User: How does an antibody grip a site that mixes charged strands, exposed loop backbone and scattered hydrophobic side chains? The target is a DUF1610 domain-containing protein from Thermoprotei.

Target: MVSLVGVNASGHEGWIRFYCIICHKKMLVGNEPIYYCPKCAQTRGAYFCLADYKKVKGKCPFCDTELQLYL

Starting Fv: VH: EVQLVESGGGVVQPGRSLRLSCAASGFTFSESFMHWVRQAPGKGPEWVAVIGSRPWSRHSADSVKGRFTISRDNSFNTLYLQMNSLGPEDTAVYYCARFTVTRRSPGDYDYEFFWGQGTLVTVSS VL: QSVLTQPPSVSGAPGQRVTISCTGSSSNLGDGSNVHWYQQLPGRAPKLLIFDNDDRISGVPDRFSGSKSGTSASLAITGLQTEDEAYYYCQSVEDSTSELVFGGGTKVTVL

The two are predicted to dock like this:
């Protein structure tokens, strides 16, 4: 499980807000499904919206690892 | 079948406290992000708070920050909202809600933002 | 009062097309933002209708459609039917606070 840092005083979104690496959609935990590559998320920001998760057929386009639903 | 049943609403005087509960069933509660959303009579919904699977992963609206606390008890599949320093502006139906994603097959997903039936909180002198 | 602005009401005869606007700002309806639409029948909780700007939830008729352009979003109902009489809400996320934000709602009346 990936542990993320909470929102700081400037409204940083490090634990509840992510951006899709393909389409750059803004994603909020609990408002929509967010997928990630367990190998590439930290190094590349490999988070995916549902639409792009479907387009890449559930596999990370960088390392071919199965994408996981962020819980 | 997913069910969310809110309870604990009622009529209270300004300045008082109230604790709402939401009993959840039909899904893996401990792995779900959960929300409280409220709706004042005749108005649109207003988001109140969200809690993640970890007890420290909480975020609330500025309008209730410092007064309301969202929490959960995964042993009893129950979501809570502790509401302190209530004022007339807090009068609303309070819903617990859950965004759900269900996989039917690889690449085939359903989703729903499911809301309970709500519990009415009236803050009146 | 509501962060997102919707007309209070729209109306149409059966079979007609109605549209509901939802206007925000760059911080909640700008580039990369997503809008959900909800239908609320009297005495009921809201029910998700459109996900992610234009993606209909399973079971929602194709006469419902969503779109988003600039800092505005729109819900269109074609072939209006009597059961469509309800309140409709748009919802997005406010970037600066990471809060879900809703419109004030639009009552659709079927004449």
């Amino acid at each position: 499980m990936v542990s993320l840092v909470g929102v700081n005083a400037s409204g940083h979104e490090g634990w509840i807000r992510f951006y899709c690496i393909i389409c750059h959609k803004k994603m909020l935990v609990g408002n929509e499904p967010i997928y990630y590559c367990p190998k590439c998320a930290q190094t590349r920001g490999a988070y995916f919206c549902l639409a792009d998760y479907k387009k890449v057929k559930g596999k990370c386009p960088f390392c071919d690892t199965e994408l996981q639903l962020y819980l | 079948e997913v069910q969310l049943v809110e309870s604990g609403g009622g009529v209270v005087q300004p300045g008082r406290s109230l604790r709402l509960s939401c009993a959840a069933s039909g899904f893996t509660f401990s792995e779900s992000f959960m929300h409280w959303v409220r709706q004042a009579p005749g108005k649109g919904p207003e988001w109140v708070a969200v809690i993640g699977s970890r007890p420290w992963s909480r975020h609330s609206a500025d309008s209730v920050k410092g007064r309301f606390t969202i929490s959960r008890d995964n042993s009893f599949n129950t979501l809570y909202l502790q509401m302190n320093s209530l004022g007339p502006e807090d009068t609303a139906v309070y819903y617990c809600a859950r965004f759900t994603v269900t996989r039917r097959s690889p690449g085939d997903y359903d989703y729903e933002f499911f809301w309970g039936q709500g519990t009415l909180v009236t803050v009146s002198s | 009062q509501s962060v997102l602005t919707q007309p209070p009401s729209v109306s149409g005869a059966p079979g007609q097309r109605v549209t509901i606007s939802c206007t925000g700002s760059s911080s909640n309806l700008g580039d990369g933002s997503n809008v959900h639409w909800y239908q609320q029948l009297p005495g009921r909780a809201p029910k998700l209708l459109i996900f992610d700007n234009d993606d209909r939830i399973s079971g929602v008729p194709d006469r419902f459609s969503g779109s988003k352009s600039g800092t505005s979003a729109s819900l269109a109902i074609t072939g209006l039917q009597t059961e469509d009489e309800a309140y409709y809400y748009c919802q997005s996320v406010e970037d600066s606070t990471s809060e879900l934000v809703f419109g004030g709602g639009t009552k659709v009346t079927v004449l």

Model: It needs to pair polar groups while covering the nonpolar ones beside them. All structures and binding changes here are computed, with no measurement to confirm them. Numbering runs sequentially along each chain, and the template is the best design so far.

User: Does heavy-chain F99R bind more tightly or loosely than the starting template?

Model: More loosely, by prediction. Phenylalanine rests against target Asn31, Glu32 and Pro33. Arginine hydrogen-bonds to target Gly30 and Asn31, but the antibody shifts and loses light-chain bonds to the backbone of target Lys26, which may outweigh the gain.

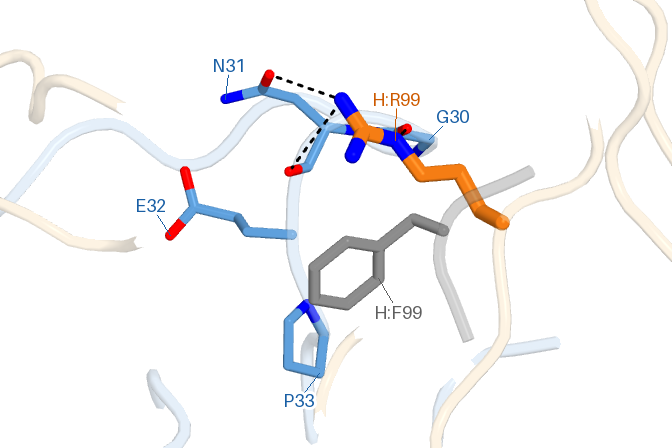
Heavy-chain F99R near target Gly30 to Pro33, with the old side chain gray, the new orange and the target blue. Only one of the repeated predictions is pictured each time, with dashes for its possible hydrogen bonds; a bond that most other predictions lack is treated as absent in the text.

User: Is heavy-chain G107A/F113V with light-chain S98T/L100S likely to gain or lose affinity?

Model: A large loss is predicted. In the template, light-chain Ser98 and Leu100 touch target Ile16 and Asn31 respectively, while the heavy-chain pair only grazes the target. No reliable binding arrangement emerges, and no single mutation can be blamed.

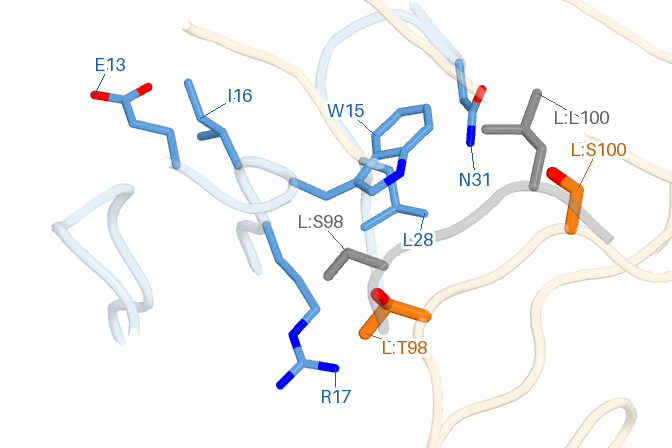
Light-chain S98T/L100S near target Ile16, Leu28 and Asn31.

User: Does heavy-chain F33L with light-chain D31F/S33G/D95Y compromise recognition?

Model: Yes, severely, in the prediction. Heavy-chain Phe33 covers target Val29, Gly30 and Leu71, and light-chain Asp95 forms salt bridges with target Arg17 and Lys26. Removing that charge may contribute, but the variant cannot be placed confidently.

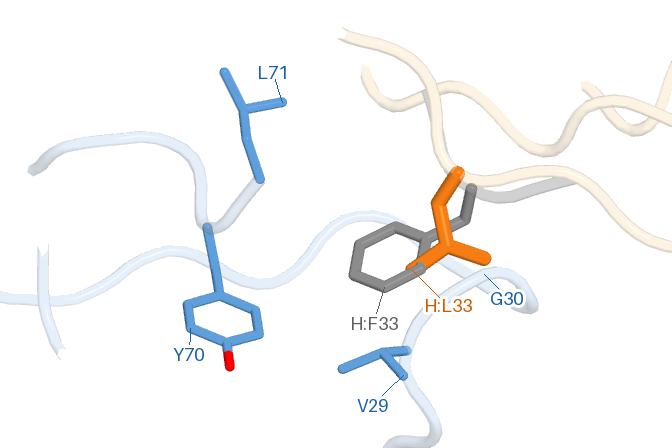
Heavy-chain F33L, overlaid on the template's pose, near target Val29, Gly30 and Leu71.

User: Is light-chain L100V a tighter or looser binder?

Model: Predicted looser. Leucine lies against target Asn31. The shorter valine may not reach it, though the variant's contacts are uncertain.

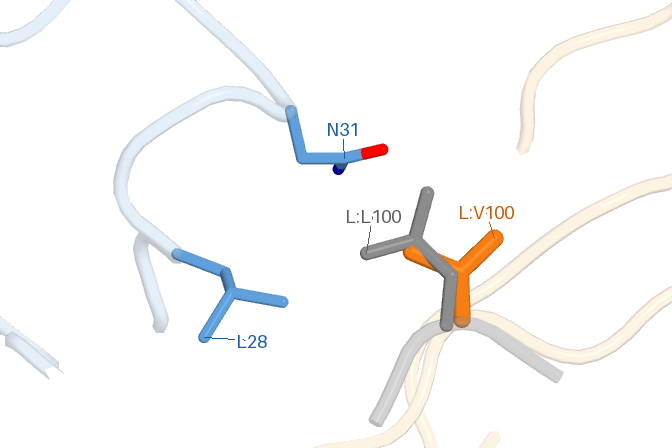
Light-chain L100V near target Leu28 and Asn31.

User: Should light-chain H36R gain or lose affinity?

Model: It is expected to lose. Arginine keeps histidine's hydrogen bond to the backbone of target Asn31 and also bonds to its side chain, but light-chain Gln91 loses its own bond there. Arginine seems to displace an existing partner.

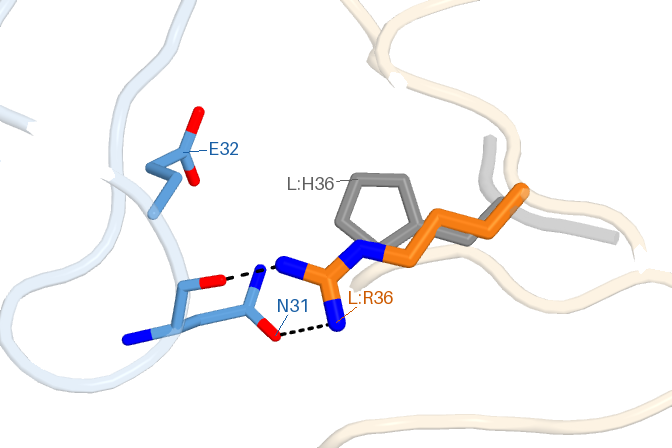
Light-chain H36R near target Asn31 and Glu32.

User: Does light-chain D95S compromise recognition?

Model: Yes, predicted binding weakens, and the complex becomes uncertain. Neutral serine cannot replace aspartate's salt bridges to target Arg17 and Lys26, suggesting that this basic patch wants a negative charge.

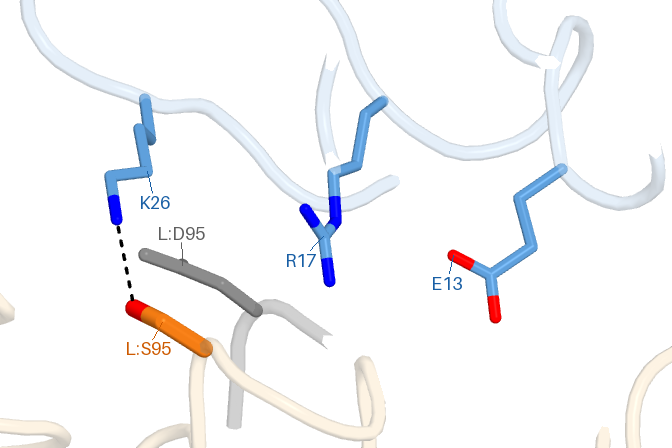
Light-chain D95S near target Arg17 and Lys26.

User: Is heavy-chain R54L with light-chain N34M/D52W/D95Q tighter or looser?

Model: Far looser, as modelled, with no dependable structure. The light-chain mutations remove Asn34's hydrogen bonds to target Lys26 and Glu32, Asp52's salt bridge to target Lys25, and Asp95's charge. Stripping these polar partners plausibly hurts, whereas heavy-chain Arg54 has no stable contact to lose.

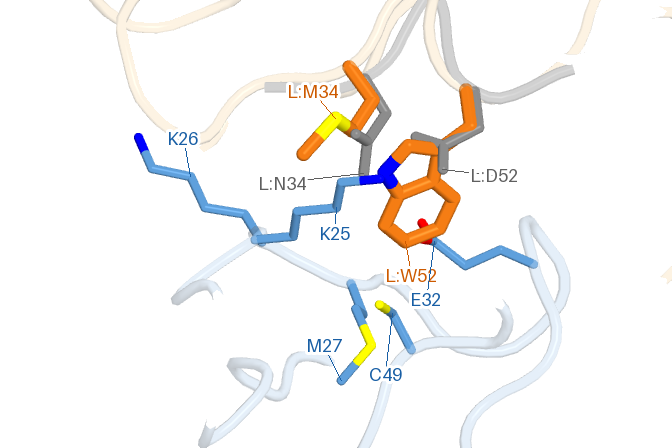
Light-chain N34M/D52W, overlaid on the template's pose, near target Lys25, Lys26 and Glu32.

User: Is light-chain S33W likely to gain or lose affinity?

Model: A large gain is predicted, making this the template. Serine has no lasting contact, whereas tryptophan spreads across target Arg17, Lys26, Met27 and Leu28. Its broad ring probably suits the nonpolar stretches of these strand residues. Light-chain Gly32 and Asn34 lose their hydrogen bonds to the target, but light-chain Asp31 gains a backbone hydrogen bond and a salt bridge to target Lys26.

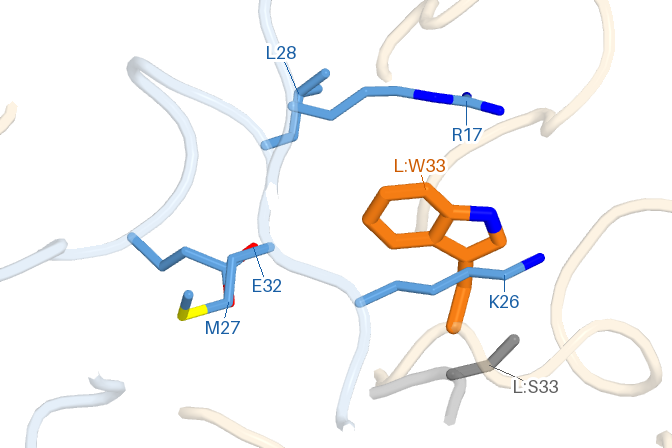
Light-chain S33W near target Arg17 and Lys26 to Leu28.

User: Does heavy-chain S57R compromise recognition?

Model: No, predicted recognition is about the same, so the template stays. Serine skims target Trp15, while arginine leans on both Trp15 and Ile16 without evident benefit.

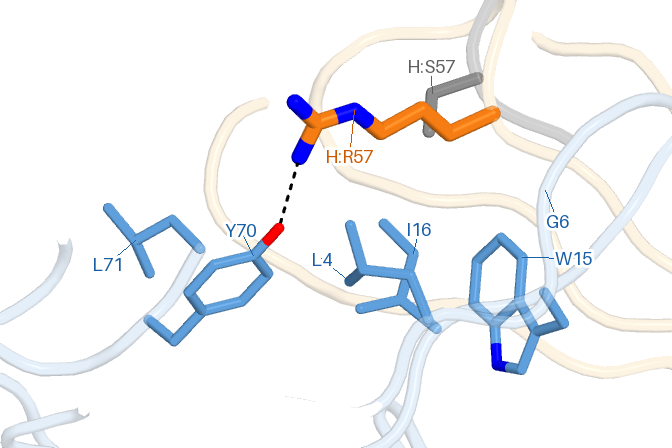
Heavy-chain S57R near target Trp15, Ile16 and Tyr70.

User: Is heavy-chain H59F with light-chain H36G/T97S/L100T tighter or looser?

Model: Predicted much looser. Heavy-chain Phe59 keeps contact with target Trp15 but not Gly14. Light-chain Gly36 loses histidine's bond to the backbone of target Asn31, although light-chain Thr100 bonds to that residue. The antibody also shifts, shedding contacts with target Gly30, Pro33 and Leu71, so the damage may be distributed.

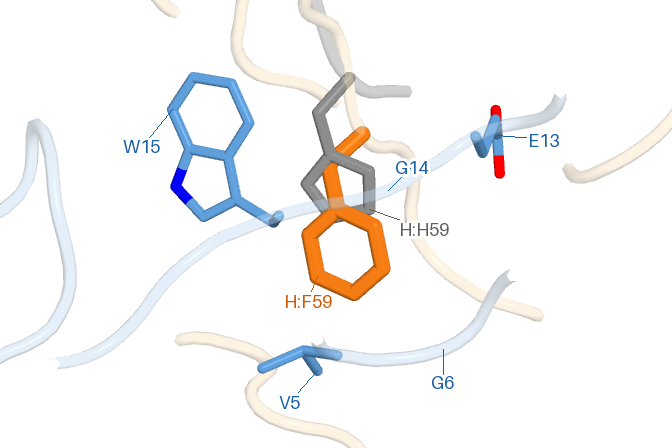
Heavy-chain H59F near target Gly14 and Trp15.

User: Should heavy-chain F33D/S57L/F99I with light-chain H36Y gain or lose affinity?

Model: It is expected to lose heavily, and its placement is unresolved. Heavy-chain Phe33 sits among target Trp15, Val29, Gly30, Tyr70 and Leu71. Burying aspartate there could be costly, though this trial does not isolate it.

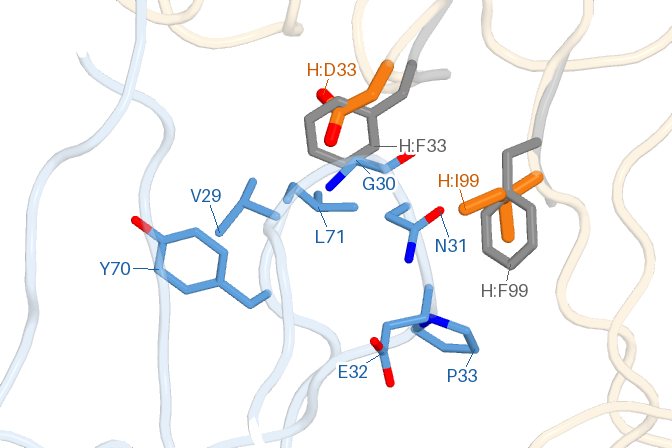
Heavy-chain F33D/F99I near target Val29 to Pro33 and Leu71.

User: Does light-chain W33Y compromise recognition?

Model: Yes, computed binding falls sharply. Of tryptophan's partners, tyrosine keeps only target Lys26, and light-chain Asp31 loses its bonds to that lysine. The smaller aromatic ring apparently cannot span the patch.

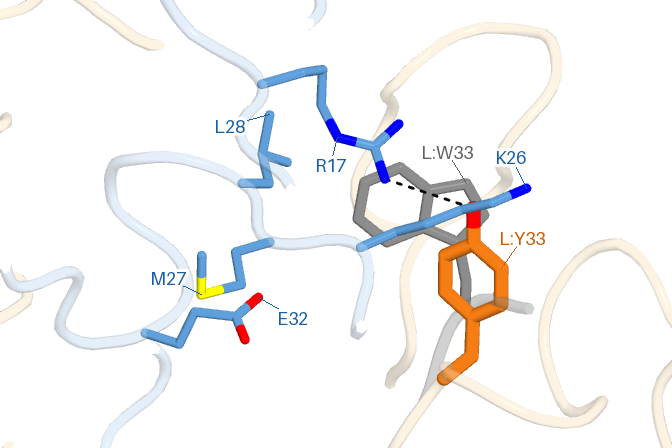
Light-chain W33Y near target Arg17 and Lys26 to Leu28.

User: Is heavy-chain V50F tighter or looser?

Model: Neither; predicted affinity roughly matches the template, which stays. Phenylalanine trades valine's contact with target Trp15 for Ile16 and Val29. Gains and losses elsewhere seem to cancel too.

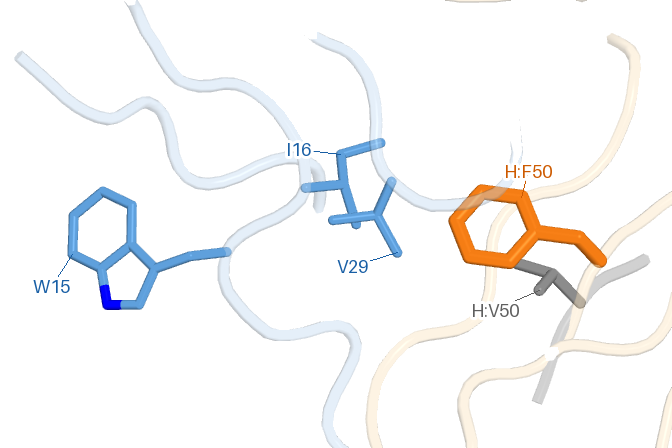
Heavy-chain V50F near target Trp15, Ile16 and Val29.

User: Is heavy-chain F33L/S57R/Y109L/Y111F likely to gain or lose affinity?

Model: A gain is predicted, and this becomes the template. Heavy-chain Leu109 keeps tyrosine's contact with target Tyr53, adds target Leu50 and forms a backbone hydrogen bond to target Lys54, all helical residues. Heavy-chain Arg57 meets target Trp15 and hydrogen-bonds to target Tyr70. Heavy-chain Leu33 covers less than phenylalanine but retains target Val29 and Leu71, while heavy-chain Phe111 stays against target Pro33. The added contacts may help, but the credit belongs to the set.

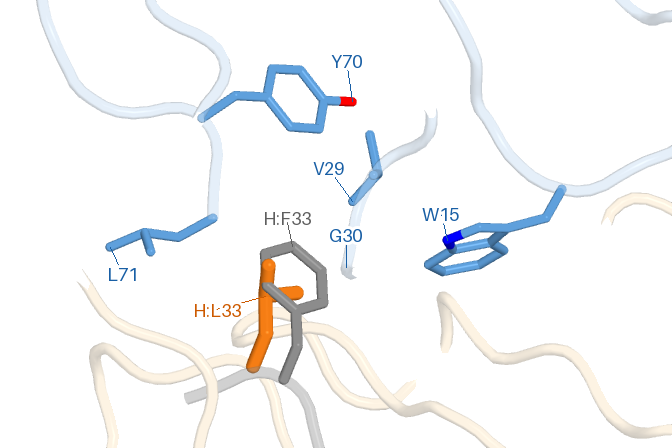
Heavy-chain F33L near target Trp15, Val29 and Leu71.

User: Does light-chain D31E compromise recognition?

Model: No, modelled recognition holds. Glutamate makes the same backbone hydrogen bond and salt bridge to target Lys26, so either acid appears to serve. The template keeps aspartate.

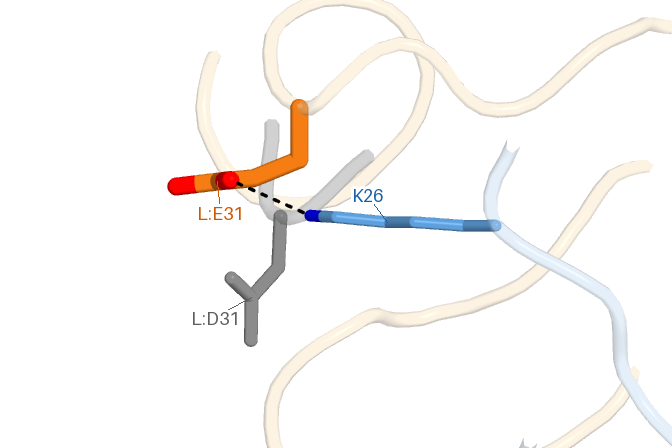
Light-chain D31E near target Lys26.

User: Is heavy-chain V50L tighter or looser?

Model: Neither, by prediction. Both side chains touch target Trp15, and the position seems tolerant of different hydrophobic sizes. Valine stays.

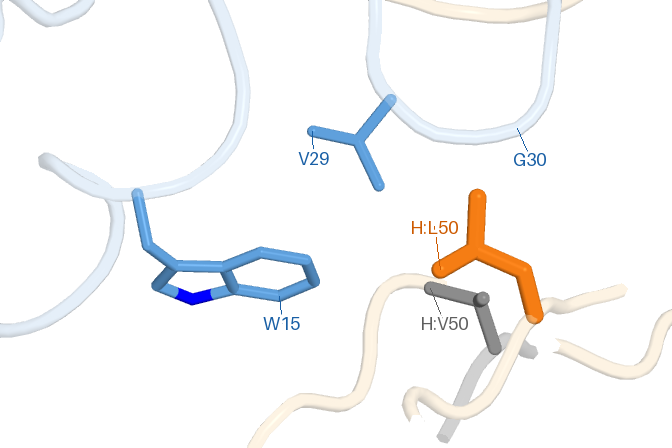
Heavy-chain V50L near target Trp15, Val29 and Gly30.

User: Should heavy-chain F111N gain or lose affinity?

Model: Probably neither; affinity is expected to hold. Asparagine still touches target Pro33, and light-chain Phe51 regains contact with target Glu32 and Pro33, perhaps compensating for the lost ring. The template is unchanged.

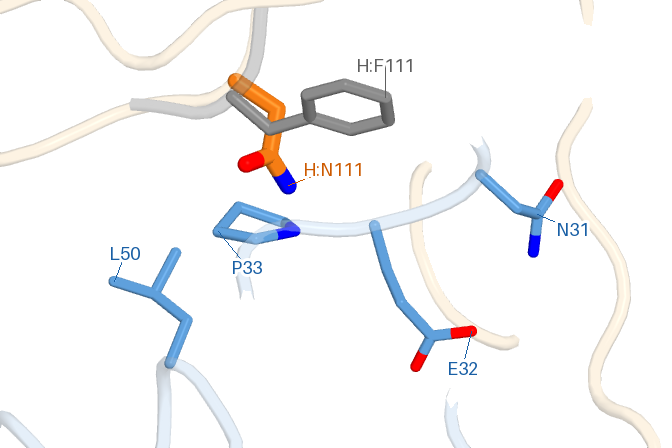
Heavy-chain F111N near target Asn31 to Pro33.

User: Does heavy-chain F99S compromise recognition?

Model: No, predicted recognition improves, and the mutation is kept. Phenylalanine spans target Gly30 to Pro33, whereas serine touches only Gly30. Heavy-chain Phe111 now reaches target Asn31 and Glu32, and light-chain Phe51 also meets that glutamate, although heavy-chain His35 loses its bond to target Gly30. A small residue may let its neighbours settle against the loop in a way that bulky phenylalanine or arginine does not.

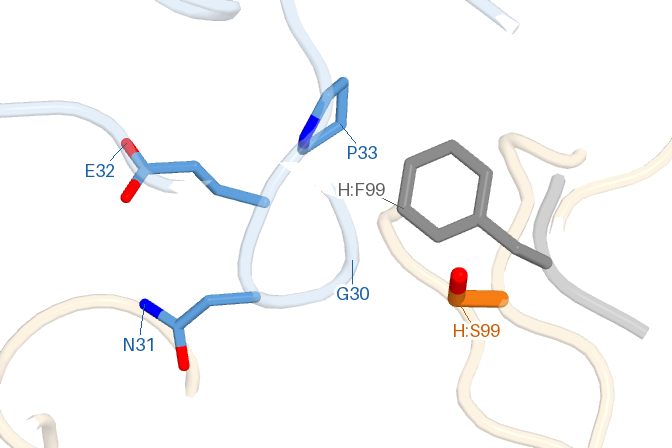
Heavy-chain F99S near target Gly30 to Pro33.

User: Which design is best overall?

Model: The one combining heavy-chain F33L/S57R/F99S/Y109L/Y111F with light-chain S33W. It is predicted to bind far better than the start, with a confidently modelled interface.

Final Fv: VH: EVQLVESGGGVVQPGRSLRLSCAASGFTFSESLMHWVRQAPGKGPEWVAVIGSRPWRRHSADSVKGRFTISRDNSFNTLYLQMNSLGPEDTAVYYCARSTVTRRSPGDLDFEFFWGQGTLVTVSS VL: QSVLTQPPSVSGAPGQRVTISCTGSSSNLGDGWNVHWYQQLPGRAPKLLIFDNDDRISGVPDRFSGSKSGTSASLAITGLQTEDEAYYYCQSVEDSTSELVFGGGTKVTVL

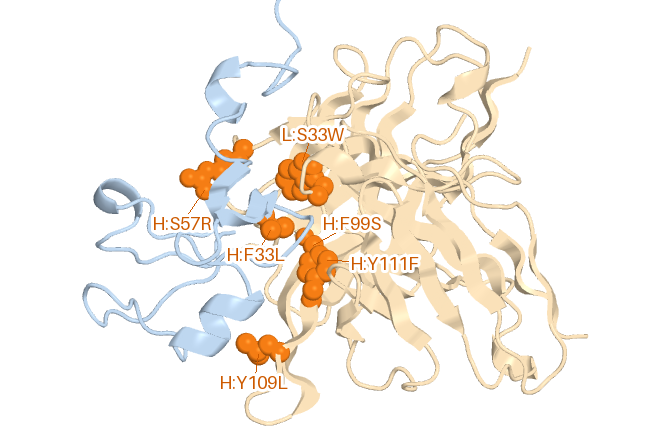
The final complex, with the target pale blue, the antibody pale orange and mutated side chains as orange spheres.

User: What does this target want from a binder?

Model: Along the target's strands, the predictions favor a broad ring flanked by acids. Light-chain Trp33 covers target Lys26 to Leu28, while light-chain Asp31, Asp52 and Asp95 pair with the basic patch of target Arg17, Lys25 and Lys26.

At the target loop around Asn31, they favor hydrogen bonds from light-chain His36 and Gln91, leucine at light-chain 100 and a small residue at heavy-chain 99. Heavy-chain Leu33 and Leu109 supply hydrophobic contact near target Leu71 and Tyr53 respectively, though they are supported only as part of a set. Heavy-chain 50 and 111 tolerate some variety.

The predictions argue against shrinking light-chain Trp33 or Leu100, neutralizing light-chain Asp95, or placing arginine at heavy-chain 99 or light-chain 36, where new hydrogen bonds come at the expense of existing ones.